Mutating a nanobody against an HD domain-containing protein

The target is an HD domain-containing protein, or possibly one domain of it. The nanobody sits on a mostly helical site with adjoining loops, where exposed hydrophobic side chains lie among charged ones, many of them acidic.

Target sequence: MPANIPSLPFEVETELERAIISDLDWLAGANWGEPRPGHPEGTIKSHIAEVLSNVDKYYLDNSYRESLRLIALVHDTFKHQVDESLPRSGENHHAMRARRFAERYLDHETDDAILEIIELHDEAYNSWQRGNRDGRWDKAEERATRLLSRLGDSLPLYLAFYQCDNETGDKDQSNLEWFREFVDSVRKEEK

Starting nanobody: QVQLQESGGGLVQAGGSLRLSCAASRSISSANLLNWYRQPPGMQRELVATILLNDHTNYADSVKGRFTISRDRARNTVYLQMNSLKPEDTGVYYCNAVFFSVSKPDADEYWGQGTQVTVSS

Computed backbone of the complex, before any changes:
Amino acid sequence: MPANIPSLPFEVETELERAIISDLDWLAGANWGEPRPGHPEGTIKSHIAEVLSNVDKYYLDNSYRESLRLIALVHDTFKHQVDESLPRSGENHHAMRARRFAERYLDHETDDAILEIIELHDEAYNSWQRGNRDGRWDKAEERATRLLSRLGDSLPLYLAFYQCDNETGDKDQSNLEWFREFVDSVRKEEK
Amino acid sequence: QVQLQESGGGLVQAGGSLRLSCAASRSISSANLLNWYRQPPGMQRELVATILLNDHTNYADSVKGRFTISRDRARNTVYLQMNSLKPEDTGVYYCNAVFFSVSKPDADEYWGQGTQVTVSS
């Protein structure tokens, strides 16, 4: 089955990455999207290119690099499948759809951190929004605490990805700064 | 190393069915791709069907609706059920297992020796 892969604004580096970008469901999602606040670049493939550029900027010689690249390729690529008539939760959330796609190629036993971060990639932002949007900083911290508990040893990789993802487009960085400070506060209390 | 052994090929009349099996010498439950390829006489080998790590499947257009790929994880075996066979389905059918690496550029690929399928009109 030959793949008609349109040109992408980035290069792939592994046969696993090549298999992902050759998947027709991935291609449909990568081409989706229009310019909007926070995402002036428009399409998902353009956003992925910005995230990958940040991975090279901060993590070029780091053991996380290959994992960060895979998370970047998949994390937002299934927004086009969200059913607008249903709540954006559970299986209808783009992050869960992205995780289900990644499970075609990634094994739960060896790649759990990558799969968890794909599923949870918006949760730090969603936590901050409970404070920023809703005025409920107590709820923001409760949600962030549950996120930290679920991430466990994957937290450093999550933070690395969050930086690469959030430093794209014209996004404000207050959410990332808040989350970093929250993580630091929790780690000091554990001492 | 994985050794793959196909079986179930043979001569069949058009409209008939065959079930191919591919037995692995060790577990292939973690294989990222399990494929059936075929090589028609005088032609290049072509992909027929794929089953992915989470059992998602893909088929060549020429076989959709007629062929079904499946696997038995406990028996380390991949199957190709071929229904409504046509003379153009004639060829050598190969089993292939692919293991991707997150960190390495190349994949590890393993191939069976092939089994002949001949569909007479």

Every structure and effect on binding here comes from computational prediction, not from measurement. Numbering runs sequentially along each chain and follows no antibody scheme.

At the start, the binder's CDR2 lies against target residues Glu103 to Asp107, and CDR1 adds a hydrogen bond to the same stretch. CDR3 covers target Glu15, Leu16 and Ala19 and reaches Glu66, Leu70 and Ile114. Each trial mutates the running best and is compared with it.

Trial 1 is F100D/K104R, and if I had to sum up its predicted binding, it'd be much worse. Binder Phe100 rests on target Glu15, Leu16 and Ala19, while binder Lys104 only grazes target Thr14. The mutant cannot be placed reliably. I suspect the cost lies in swapping a hydrophobic ring for a carboxylate beside a glutamate, though the two mutations aren't separated.

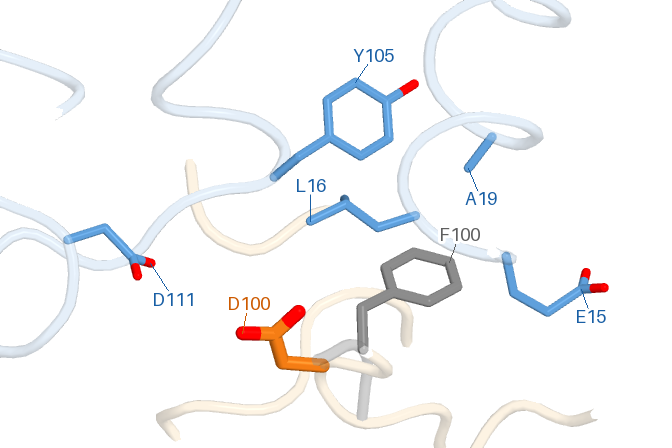
F100D laid onto the earlier design's pose, with the old side chain gray, the new one orange, and target residues including Glu15, Leu16 and Ala19 blue. Throughout, dashed lines are the polar contacts of just the one model drawn; the text counts only contacts that most of the models share.

With L53R in trial 2, predicted affinity falls sharply. Binder Leu53 makes a backbone hydrogen bond with target Arg104 and nestles against Leu106 and Asp107. Arginine might seem a good partner for that aspartate, but no convincing complex emerges, perhaps because a long, charged side chain fits this spot poorly.

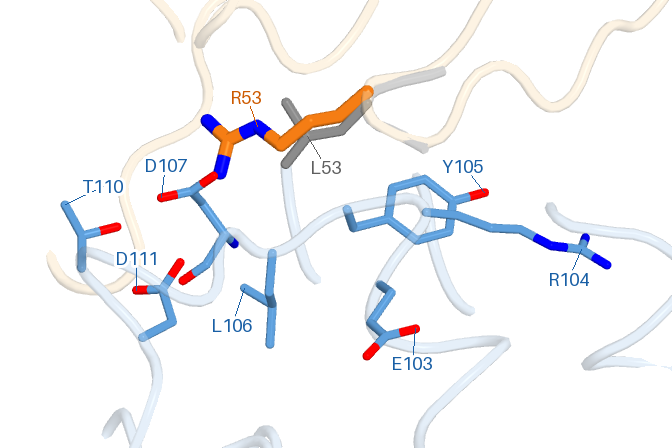
L53R, with target Arg104, Leu106 and Asp107.

Under F100L/V102K in trial 3, predicted affinity moves upward. Binder Leu100 holds on to target Glu15 and Leu16 but gives up Ala19. Binder Lys102 keeps valine's contacts with target Leu70 and Ile114, loses Glu66, and gains a salt bridge to Asp111. Lysine plausibly suits this patch by laying its hydrocarbon stem on the hydrophobic residues and bringing its charge to the acid. Either mutation could be responsible, and both enter the running best.

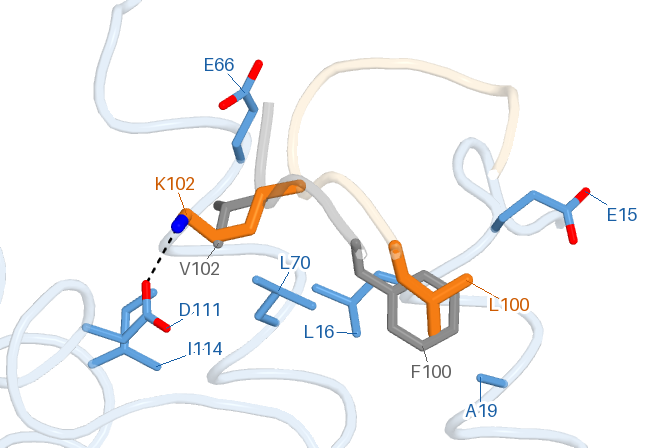
F100L and V102K, with target Glu15, Leu16, Leu70, Asp111 and Ile114.

Trial 4 is L52F/A107K, and in a word, the prediction is better. Binder position 52 still lies against target Arg104 and Tyr105, and binder position 107 against target Glu15. A phenyl ring may cover the arginine and tyrosine more fully, and lysine may complement the glutamate's charge, although no salt bridge appears. The pair is carried forward together.

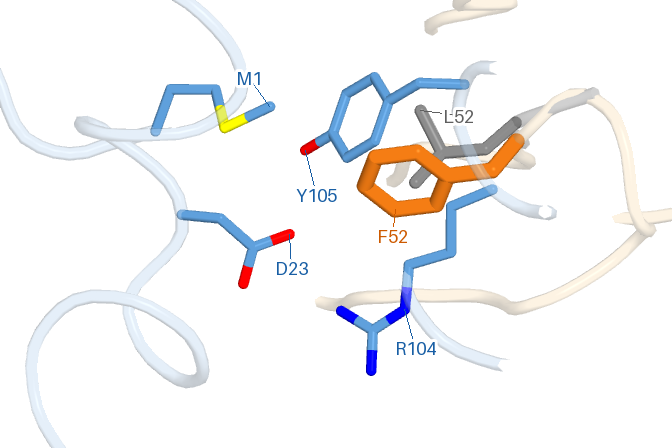
L52F, with target Asp23, Arg104 and Tyr105.

With F52S/D106L in trial 5, expected affinity drops steeply, and there is no trustworthy pose to inspect. Serine removes the ring that rests on target Arg104 and Tyr105, whereas binder Asp106 hardly reaches target Glu15. That makes the lost ring the likelier cause.

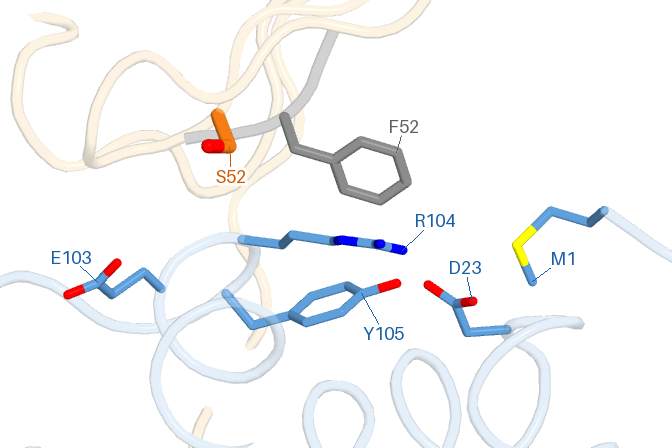
F52S, with target Asp23, Arg104 and Tyr105.

Under N32K/K102R in trial 6, computed affinity moves downward. Binder Asn32 hydrogen-bonds to the backbone of target Tyr105, while lysine merely leans on that residue. Binder Arg102 preserves the salt bridge to target Asp111 and the packing that Lys102 now has with target Leu16 and Leu70. The missing hydrogen bond is my first suspect, but the bulkier arginine could contribute.

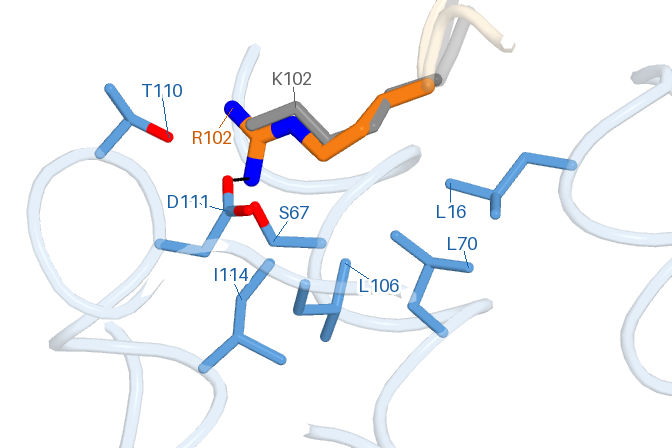
K102R, with target Leu16, Leu70, Asp111 and Ile114.

For S101N, trial 7, my one-word summary of the prediction is neutral. Serine and asparagine both just skim target Thr14 and Leu16. A hydrogen bond appears elsewhere, between binder Ser103 and target Glu66, without an evident net benefit, so the running best keeps Ser101.

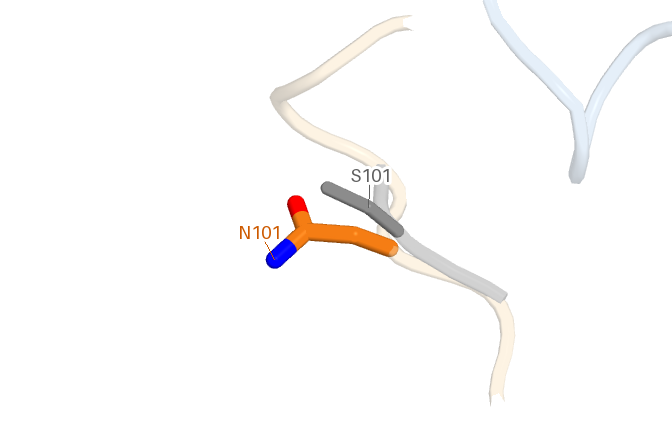
S101N, with no target residue close enough to be drawn.

With L53F in trial 8, the binder's modelled affinity falls. Phenylalanine retains the backbone bond to target Arg104 and the packing against Leu106 and Asp107, so the contacts don't explain the loss. A flat, rigid ring may simply fit less well than leucine.

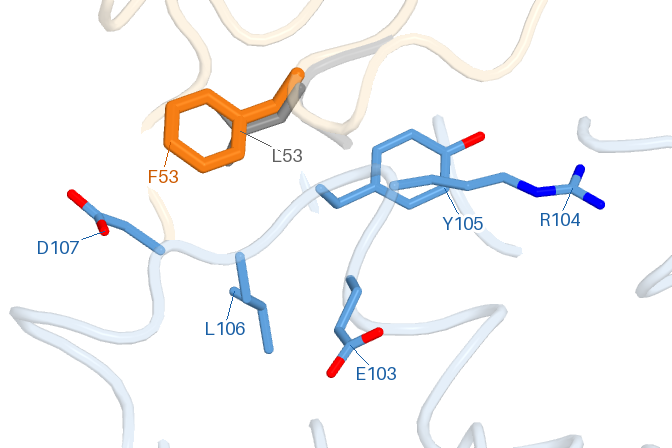
L53F, with target residues Glu103 through Asp107.

Under D106F in trial 9, predicted affinity stays about level. Both side chains have only a glancing contact with target Glu15. Trading an acid for an aromatic ring to so little effect suggests a peripheral position, and the mutation is not kept.

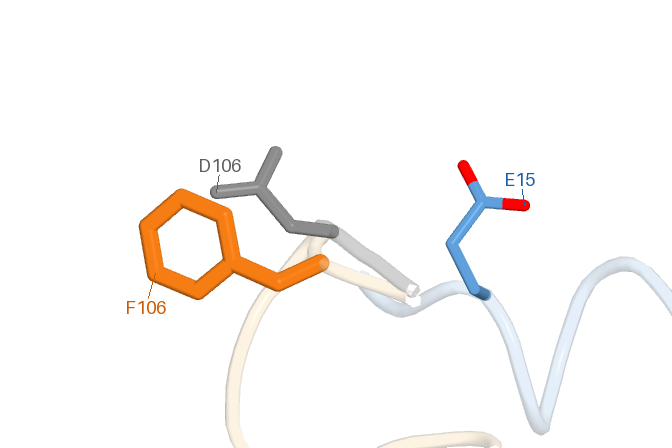
D106F, with target Glu15.

Trial 10 is F52V/S103A, and I'd sum up the prediction as far worse. The mutant has no dependable placement on the target. Binder Ser103 only brushes target Thr14 and Glu66, while valine is probably too short to replace the ring against target Arg104 and Tyr105. Still, a cost from the alanine can't be excluded.

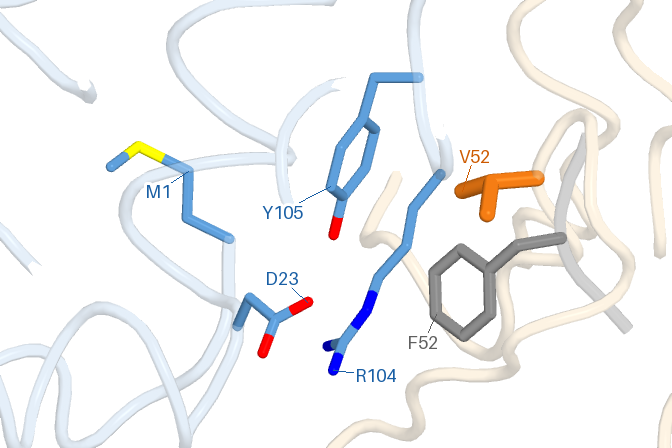
F52V, with target Asp23, Arg104 and Tyr105.

With L53N in trial 11, predicted affinity falls a long way. Asparagine keeps the backbone bond to target Arg104 and adds a hydrogen bond to the Leu106 backbone, but leucine's packing on Leu106 and Asp107 disappears. New backbone bonds also join binder Ser101 to target Leu16 and binder Lys104 to target Glu15. Apparently these extra hydrogen bonds cannot make up for well-fitted hydrophobic packing.

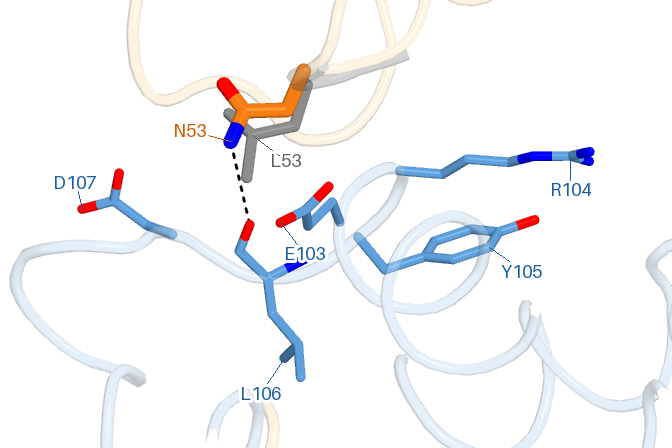
L53N, with target Arg104, Leu106 and Asp107.

Under S101W in trial 12, computed affinity moves upward. Like serine, tryptophan makes only faint contact with target Thr14 and Leu16, so the contacts offer no explanation. The large ring might help settle the shape of CDR3, but that is a guess. Trp101 joins the running best.

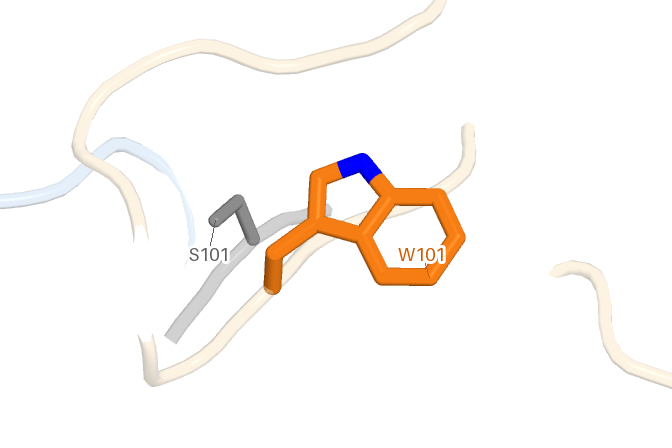
S101W, with no target residue near enough to show.

Trial 13 is N54Y/S103V, and the short verdict on predicted binding is much worse. In the running best, binder Asn54 hydrogen-bonds to the backbone of target Arg100 and lies against Glu103 and Arg104. Tyrosine keeps Glu103 but trades the others for packing and hydrogen bonds with target Asp107 and His108. Meanwhile, binder Val103 presses on target Glu66. Losing asparagine's anchor could hurt, as could crowding a carboxylate with a nonpolar group.

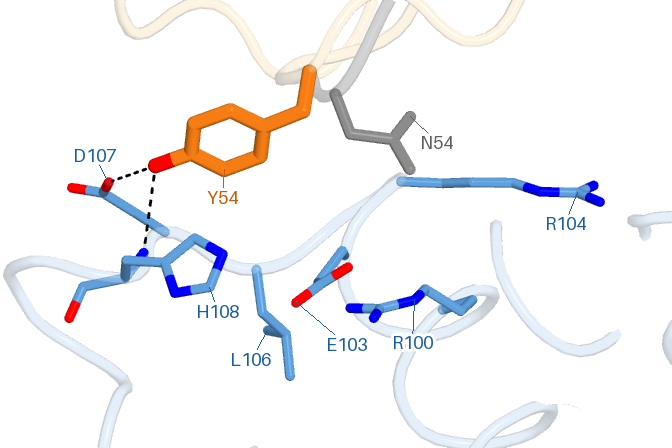
N54Y, with target Arg100, Glu103, Arg104, Asp107 and His108.

With H56Y in trial 14, expected affinity stays roughly where it was. Binder His56 both touches target Arg104 and hydrogen-bonds to it, and tyrosine keeps only the packing. A ring against the arginine may be enough here. The running best retains histidine.

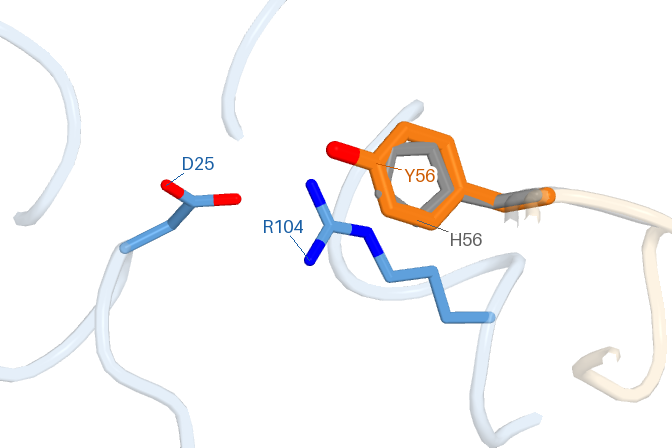
H56Y, with target Asp25 and Arg104.

Under F52I in trial 15, predicted affinity moves far downward, and no credible pose remains. This time the loss belongs to binder position 52 alone. Since the original leucine also sits against target Arg104 and Tyr105, an aromatic ring isn't essential, yet hydrophobicity alone isn't enough. Isoleucine branches next to the backbone and may lack the shape to reach that surface.

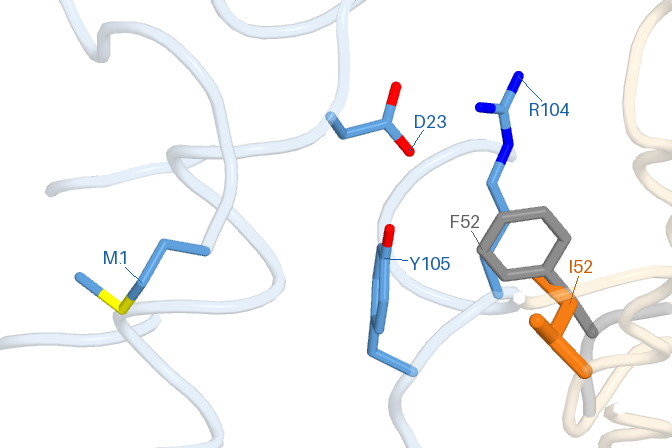
F52I, with target Asp23, Arg104 and Tyr105.

If I had to give P105V, trial 16, a single word, the predicted effect would be neutral. Binder Pro105 bonds to target Glu15 backbone to backbone, and valine does likewise, which suggests the proline ring is dispensable. The running best is unchanged.

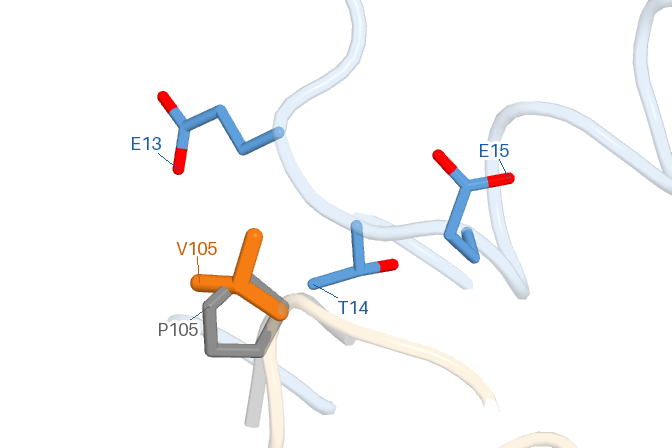
P105V, with target Glu13, Thr14 and Glu15.

With L100V/S103A in trial 17, modelled affinity falls heavily. Binder Val100 still meets target Glu15 and Leu16, and binder Ala103 remains at the fringe of target Glu66, so the contacts reveal little. The shorter valine may pack less snugly, or the serine hydroxyl may support the loop. S103A appears in two large losses, but never alone.

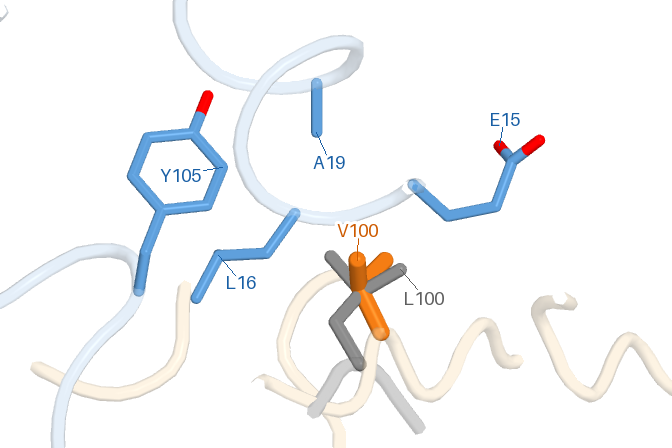
L100V, with target Glu15, Leu16, Ala19 and Tyr105.

The overall best is the design from trial 12, carrying L52F/F100L/S101W/V102K/A107K. It is predicted to bind far better than the starting nanobody, and its interface is modelled with confidence.

Final nanobody: QVQLQESGGGLVQAGGSLRLSCAASRSISSANLLNWYRQPPGMQRELVATIFLNDHTNYADSVKGRFTISRDRARNTVYLQMNSLKPEDTGVYYCNAVFLWKSKPDKDEYWGQGTQVTVSS

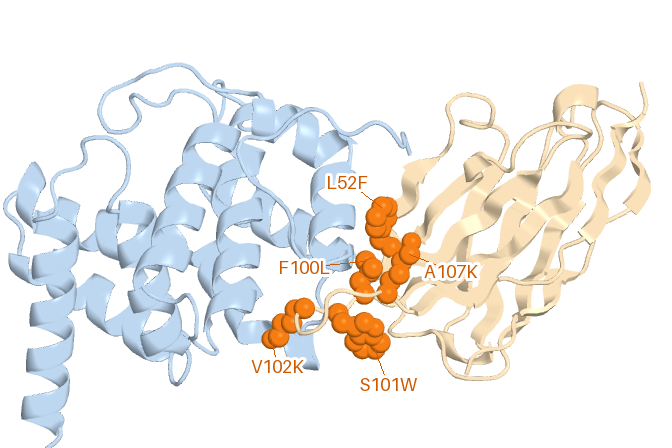
The final complex, with the target pale blue, the binder pale orange, and side chains that differ from the start as orange spheres.

Against target residues Glu103 to Asp107, the predictions favor hydrophobic side chains of particular shapes: phenylalanine at binder position 52, where leucine is also workable, and leucine at 53. Around them, the favored design keeps binder Asn32 and Asn54 bonded to the target backbone, and either histidine or tyrosine serves at 56.

In CDR3, the predictions favor binder Leu100 on target Glu15 and Leu16, together with binder Lys102 crossing target Leu70 to reach Asp111. Binder Lys107 beside target Glu15 is favored in combination with Phe52, and binder Trp101 helps for unclear reasons. Binder positions 105 and 106 tolerate the replacements tried.

The clearest things to avoid in the binder are isoleucine at 52 and arginine, asparagine or, less severely, phenylalanine at 53. Paired mutations also argue, with less certainty, against small residues at 52, aspartate or valine at 100, and replacing Asn32, Asn54 or Ser103. On this surface, the predictions give no reason to trade well-fitted packing for extra hydrogen bonds.